The target was a RICIN domain-containing protein from Pseudoalteromonas.

Target sequence: MSNNEYAISSQLSGLCMQIENASTSNGAKLEQWVCDHAKASQRFTLNSTGDDYFELKSSLSNKCVDIAGKLQTYGADIVQWQCYNGDNQRFQFIE

Starting nanobody, numbered sequentially along the chain: DVQLVESGGGLVQPGGSLRLSCAASESIAGMKVLAWYRQGPGEQRELVAVIFSSGILIYADSVKGRFTISRDNAKNMVYLLMSNLRPEDTAVYYCNRGTRLPWGQGTQVTVSS

Here is the predicted structure of the unmutated complex.
Amino acid sequence: MSNNEYAISSQLSGLCMQIENASTSNGAKLEQWVCDHAKASQRFTLNSTGDDYFELKSSLSNKCVDIAGKLQTYGADIVQWQCYNGDNQRFQFIE
Amino acid sequence: DVQLVESGGGLVQPGGSLRLSCAASESIAGMKVLAWYRQGPGEQRELVAVIFSSGILIYADSVKGRFTISRDNAKNMVYLLMSNLRPEDTAVYYCNRGTRLPWGQGTQVTVSS
Repeated sequence: MSNNEYAISSQLSGLCMQIENASTSNGAKLEQWVCDHAKASQRFTLNSTGDDYFELKSSLSNKCVDIAGKLQTYGADIVQWQCYNGDNQRFQFIE
Repeated sequence: DVQLVESGGGLVQPGGSLRLSCAASESIAGMKVLAWYRQGPGEQRELVAVIFSSGILIYADSVKGRFTISRDNAKNMVYLLMSNLRPEDTAVYYCNRGTRLPWGQGTQVTVSS
């Protein structure tokens, strides 16, 4: 239920996830960059969509993190996109 | 079912540090997600930090740069290292594999001058 903002990083790289070029456009890619607490492009909100699923939104654009394309295999692009309540925009805390 | 037991809480001064521990009753090596939550007085439980087996880390913006989540698969432990603590960090802290029931008893952290 939290309205808090979150930062996402890689333990391996020490870098933070951000929206490329601070874009607010559909299709803008997510990338890793030097962590900067002041950048809205590196802040995200998490909203529960039921059970263990959640929606991840850019605090900058209010758009959802999306696994682009119809293939749900390794190598799919991660982008931001207008939220449409679809499976490509829901993520699960599971094993 | 896996039991997760929180410990390491206490009373600390602002600016102080604590390390919270989460002991698992089974191996955590196969657990893809482990997280810390907290619930302050009169507040709803909020996500504080997440560690994925892939190495992805998620931190609430309010704790980024001050808190570090880690895991030790050999010891079946998850940790939350808290530094530069503030009164608003006062809460009961819980460890979980996502949002799964049941929640543990938690460990109380009180930051007071």

All structures and binding effects described here were computed, and none has been tested experimentally.

Trial 1 made two mutations in the nanobody: V33S in CDR1, where valine lay against target F93, and T99R in CDR3, where threonine hydrogen-bonded to target D52. Computed binding went up sharply, and this variant became the template, the best design so far. S33 stayed against F93 and added a hydrogen bond to its backbone, while R99 found no lasting partner. The new bond may have helped, though neither mutation was tested alone.

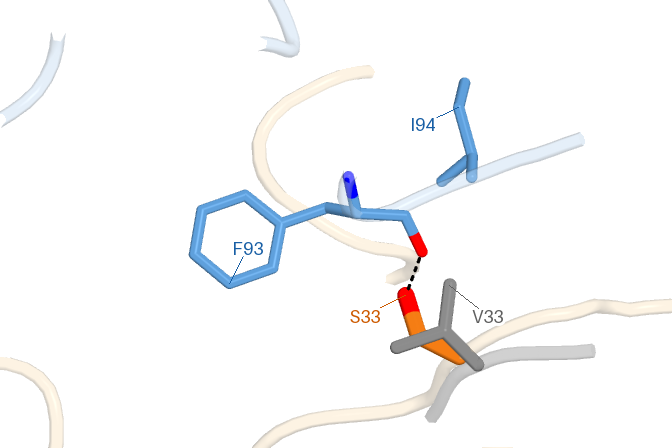
V33S beside target F93 and I94, with the old side chain gray, the new one orange and target residues blue. Each close-up shows one of several predicted models, with close polar atoms joined by dashes; only those that persist from model to model count as bonds in the text.

Trial 2 combined L57E and Y59H in CDR2 with G98K in CDR3. L57 and Y59 had paired backbone to backbone with target S9 and A7, L57 also touched Q11, and G98 grazed F93 and I94. The variant underperformed badly in silico. It had no reliable binding pose, perhaps because a charge at 57 disturbed the pairing with the target's strand.

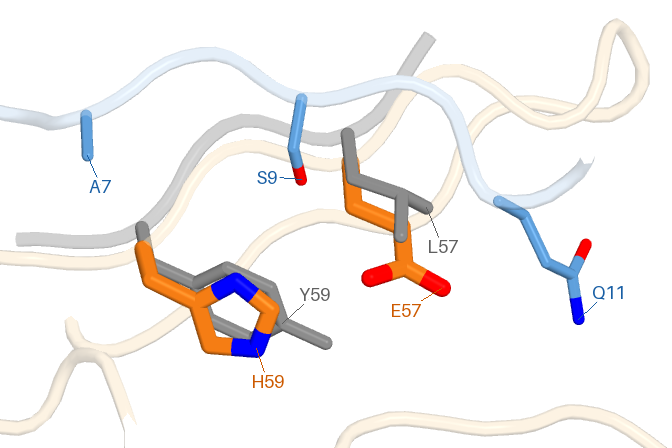
L57E and Y59H near target A7, S9 and Q11.

Trial 3 tried S33G, Y59R and R97L, at residues contacting target F93, A7 and I94, respectively. The combination was predicted to be neutral, so the template stayed. All three replacements kept their partners. G33 and R59 bonded through their own backbones, which may explain why such different side chains were tolerated.

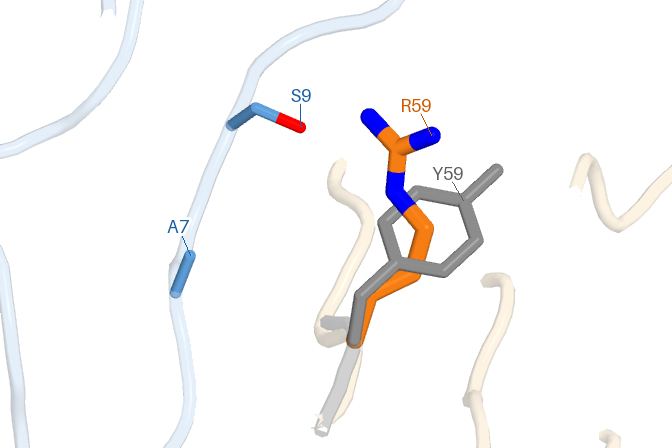
Y59R near target A7 and S9.

In trial 4, I51F and G55H changed CDR2, and R100K changed CDR3. I51 had brushed target Q11, G55 had a backbone bond to it, and R100 formed a salt bridge with D52. This design came out behind in the prediction. Yet F51 rested on Q11, H55 kept the bond and reached L12, and K100 preserved the bridge. The contacts did not explain the loss.

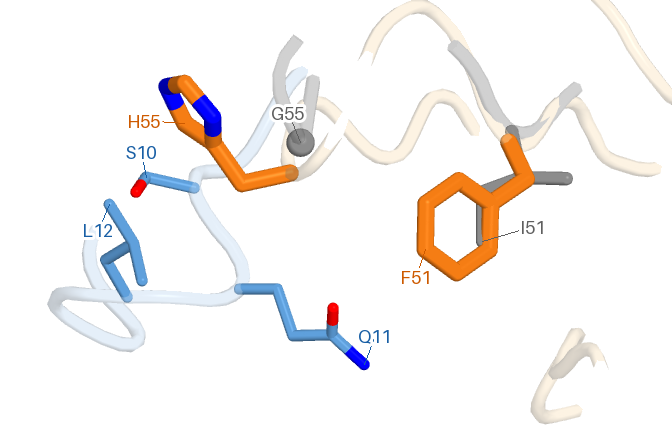
G55H and I51F near target S10, Q11 and L12.

Trial 5 paired I51Y with I56L, replacing isoleucines that lightly touched target Q11 and target I8 and S9, respectively. Computed binding went down. Y51 gained a hydrogen bond to Q11, and the leucine remained loosely engaged. Framework E46 lost its bond to target N4, but the cause of the decline was unclear.

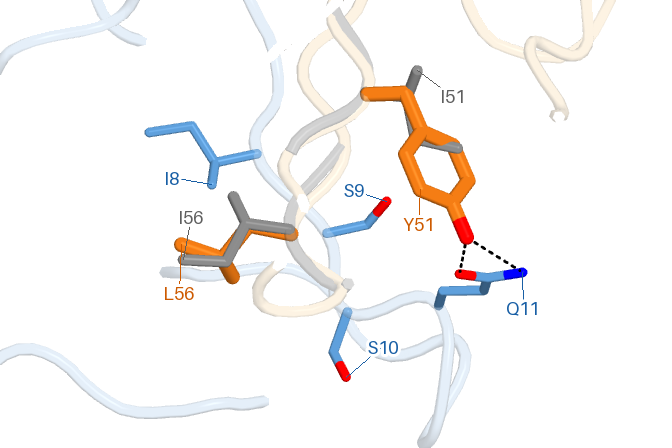
I56L and I51Y near target I8, S9, S10 and Q11.

Trial 6 brought K32W, I56Q and L57D. The CDR1 lysine had leaned on target I94 and E95, I56 had skimmed I8 and S9, and L57 had contacted S9 and Q11. These mutations were predicted to impair binding severely. No convincing pose emerged, and an acid at 57 was again a suspect, being costly to shield from water.

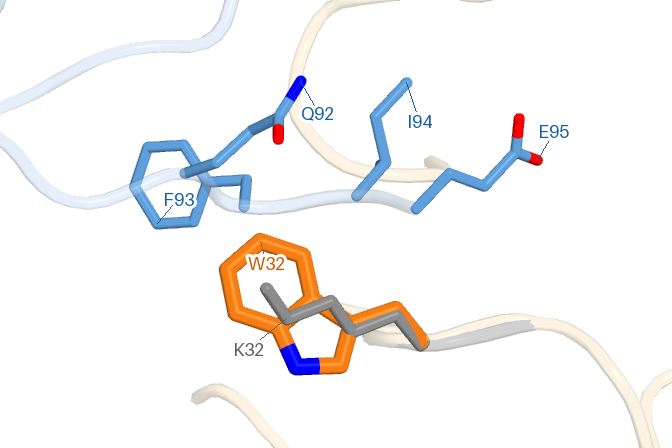
K32W laid onto the template's pose, near target Q92, F93, I94 and E95.

Trial 7 combined I51Y, F52M and L57S, all in CDR2. I51 and L57 had touched target Q11, L57 also bonding to S9, while F52 lay against F93. The variant outperformed the template in silico and replaced it. Y51 and S57 hydrogen-bonded to Q11, as did the backbones of M52 and I56. Glutamine's amide both donates and accepts hydrogen bonds, so this network plausibly helped. I51Y and the lost E46 bond had also appeared in trial 5, which pointed to a role for M52 or S57.

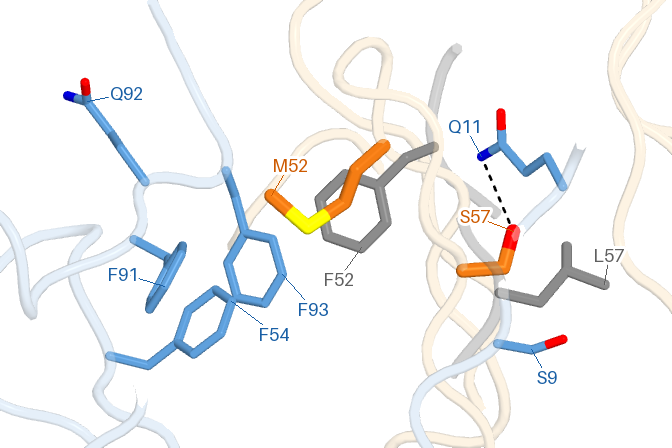
L57S and F52M near target S9, Q11, F54, F91, Q92 and F93.

Trial 8 made S57D and I58V, where serine had bonded to target S9 and Q11 and isoleucine had rested on Y6. The pair came out far behind in the prediction. Once more, a design with an acid at 57 lacked a dependable pose, although the shorter valine could also have weakened hydrophobic packing.

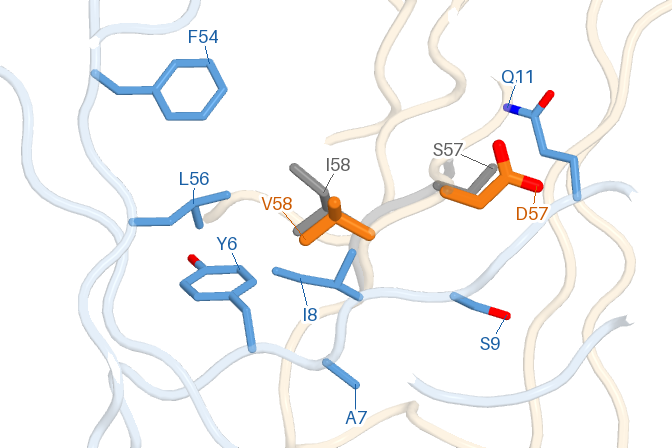
I58V and S57D laid onto the template's pose, near target Y6, A7, I8, S9, Q11, F54 and L56.

Trial 9 introduced S33N, S57N and Y59F. S33 had bonded to target F93, S57 to S9 and Q11, and Y59 to A7 while touching S9. The set was predicted to be deleterious. The asparagines preserved the serines' bonds, but F59 lost contact with S9, and framework K64 lost a bond to target Q42. Small shifts in fit may have been responsible.

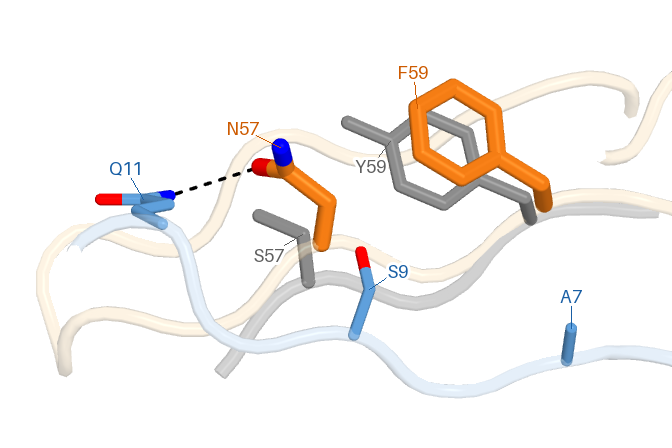
S57N and Y59F near target A7, S9 and Q11.

Trial 10 tested G30Q, Y51K and G55M. G30 in CDR1 had just reached target E95, while Y51 and G55 both bonded to Q11. Computed binding fell steeply. With no trustworthy pose, the reason was uncertain, but losing the tyrosine and the flexible glycine might have disrupted the loop around Q11.

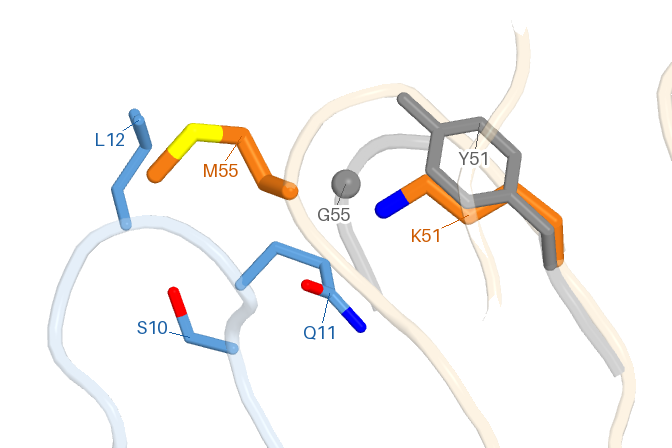
G55M and Y51K near target S10, Q11 and L12.

Trial 11 combined S33T, S54N and I56L. S33 had bonded to target F93, S54 had no stable contact, and I56 touched I8 and bonded to Q11 through its backbone. This design came out ahead in the prediction and became the template. T33 gave up the F93 bond, but N54 and the new leucine both reached target L71, and nanobody I58 met target L56. Broader hydrophobic packing was a likely benefit. I56L had not reached L71 in trial 5, so its value seemed to depend on its neighbors.

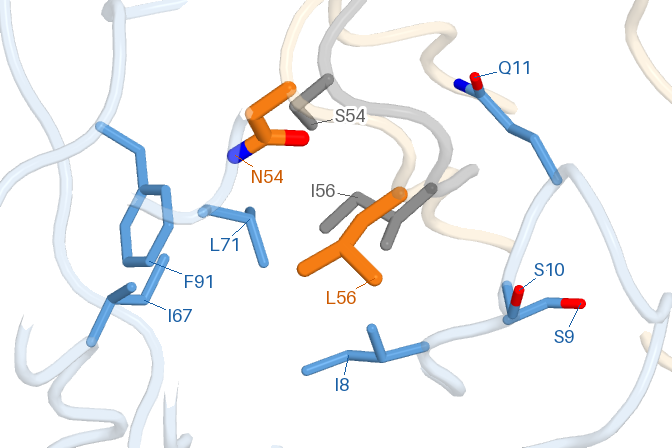
I56L and S54N near target I8, S9, S10, Q11, I67, L71 and F91.

In trial 12, G55S, S57R and Y59H altered residues whose backbones paired with target Q11, S9 and A7, respectively. The variant strongly underperformed in silico. Its pose could not be established, suggesting that positive charge at 57 was no more welcome than negative, though the other mutations had also appeared at sensitive positions.

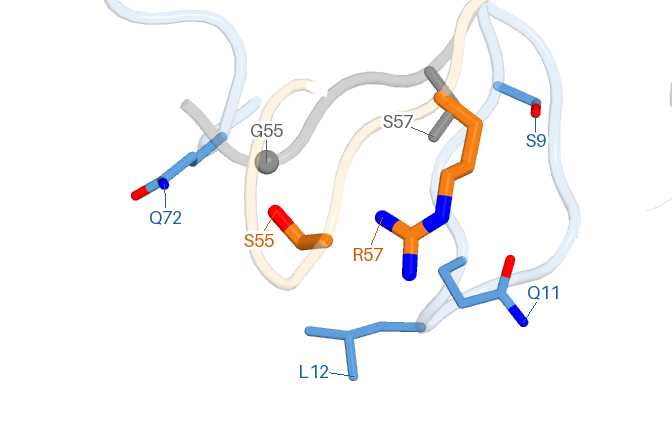
S57R and G55S near target S9, Q11, L12 and Q72.

Trial 13 made T33E, Y59T and G98H. T33 had grazed target Q92 through I94, Y59 had bonded to A7 and covered S9, and G98 had no persistent partner. The combination was predicted to be highly deleterious. E33 touched Q92 and H98 touched I94, while T59 kept the backbone bond but left S9. Position 59 may need a larger side chain, although the contacts hardly explained so great a drop.

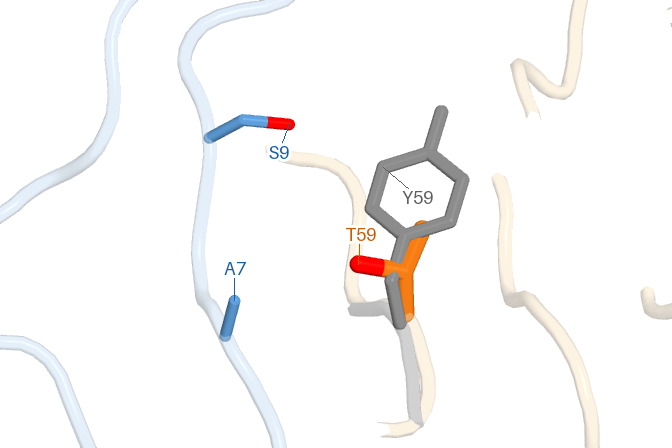
Y59T near target A7 and S9.

Trial 14 tried M31W, T33S and Y59F. M31 in CDR1 had no regular contact, T33 lightly touched target Q92 through I94, and Y59 engaged A7 and S9. Computed binding was essentially unchanged, and the template was retained. W31 stayed unengaged, S33 bonded to the backbones of Q92 and F93, and F59 kept tyrosine's contacts. The hydroxyl at 59 therefore looked dispensable here.

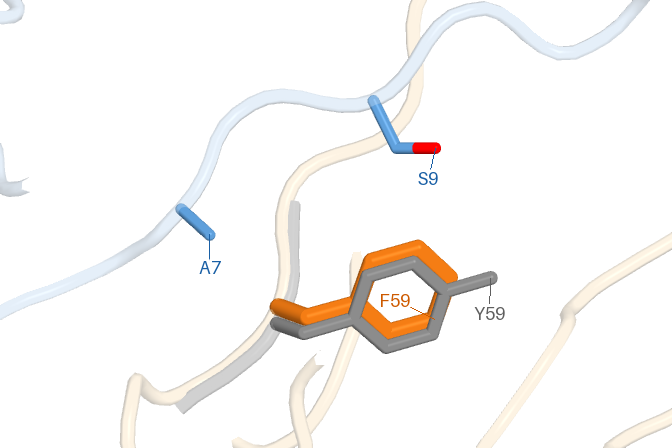
Y59F near target A7 and S9.

Trial 15 restored starting residues through T33V, N54S and L56I. T33 had sat loosely by target F93, N54 had touched L71, and the leucine had touched I8 and L71. The reversions were predicted to impair binding. V33 settled on F93, but the packing against L71 and I8 vanished, as did the contact of nanobody I58 with target L56. That supported a role for this hydrophobic patch.

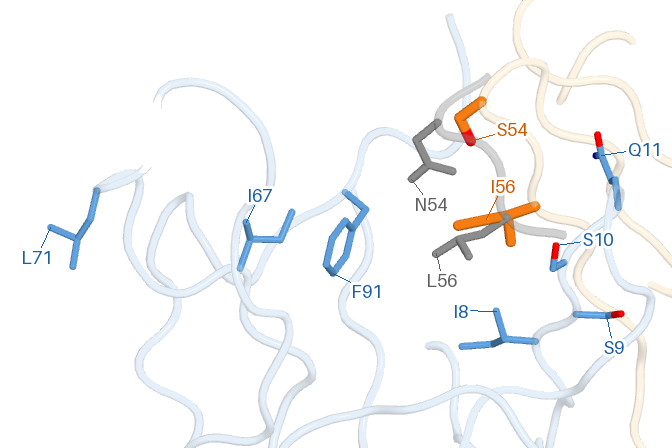
L56I and N54S near target I8, S9, S10, Q11, I67, L71 and F91.

Trial 16 introduced N54D, L56H and Y59D, at residues that had touched target L71, I8 and L71, and A7 and S9, respectively. Computed binding went down drastically. No credible pose remained, possibly because charged and polar groups suited the hydrophobic patch and the paired strand poorly.

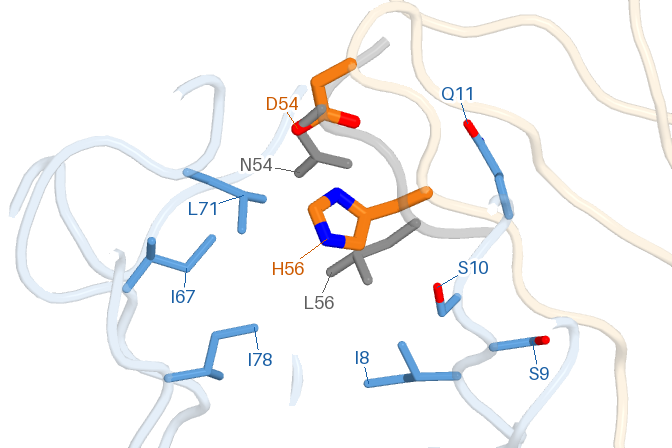
L56H and N54D laid onto the template's pose, near target I8, S9, S10, Q11, I67, L71 and I78.

The best design overall came from trial 11, carrying V33T, I51Y, F52M, S54N, I56L, L57S and T99R. It far outperformed the starting nanobody in silico, with moderate confidence in its modeled interface.

Final sequence: DVQLVESGGGLVQPGGSLRLSCAASESIAGMKTLAWYRQGPGEQRELVAVYMSNGLSIYADSVKGRFTISRDNAKNMVYLLMSNLRPEDTAVYYCNRGRRLPWGQGTQVTVSS

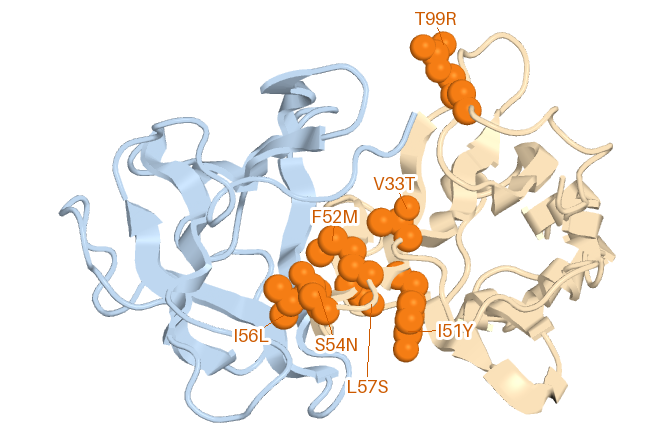
The final complex, with the target pale blue, the nanobody pale orange and side chains that differ from the start as orange spheres.

For this target, the predictions favored a nanobody whose backbone at 55, 57, 59 and 61 paired with target Q11, S9, A7 and E5. Around Q11, they favored tyrosine at 51, methionine at 52, glycine at 55 and a small, neutral hydrogen-bonding residue at 57. Leucine at 56 and asparagine at 54 covered target L71, isoleucine at 58 packed against target Y6, F54 and L56, and position 59 tolerated large side chains such as tyrosine, phenylalanine or arginine. In CDR3, R99 and R100 met target E95 and D52 through salt bridges.

The predictions disfavored charge at 57 most consistently, along with replacing G55, polar residues at 56, and histidine, threonine or aspartate at 59. Because mutations always came in groups, each of these preferences remained an inference.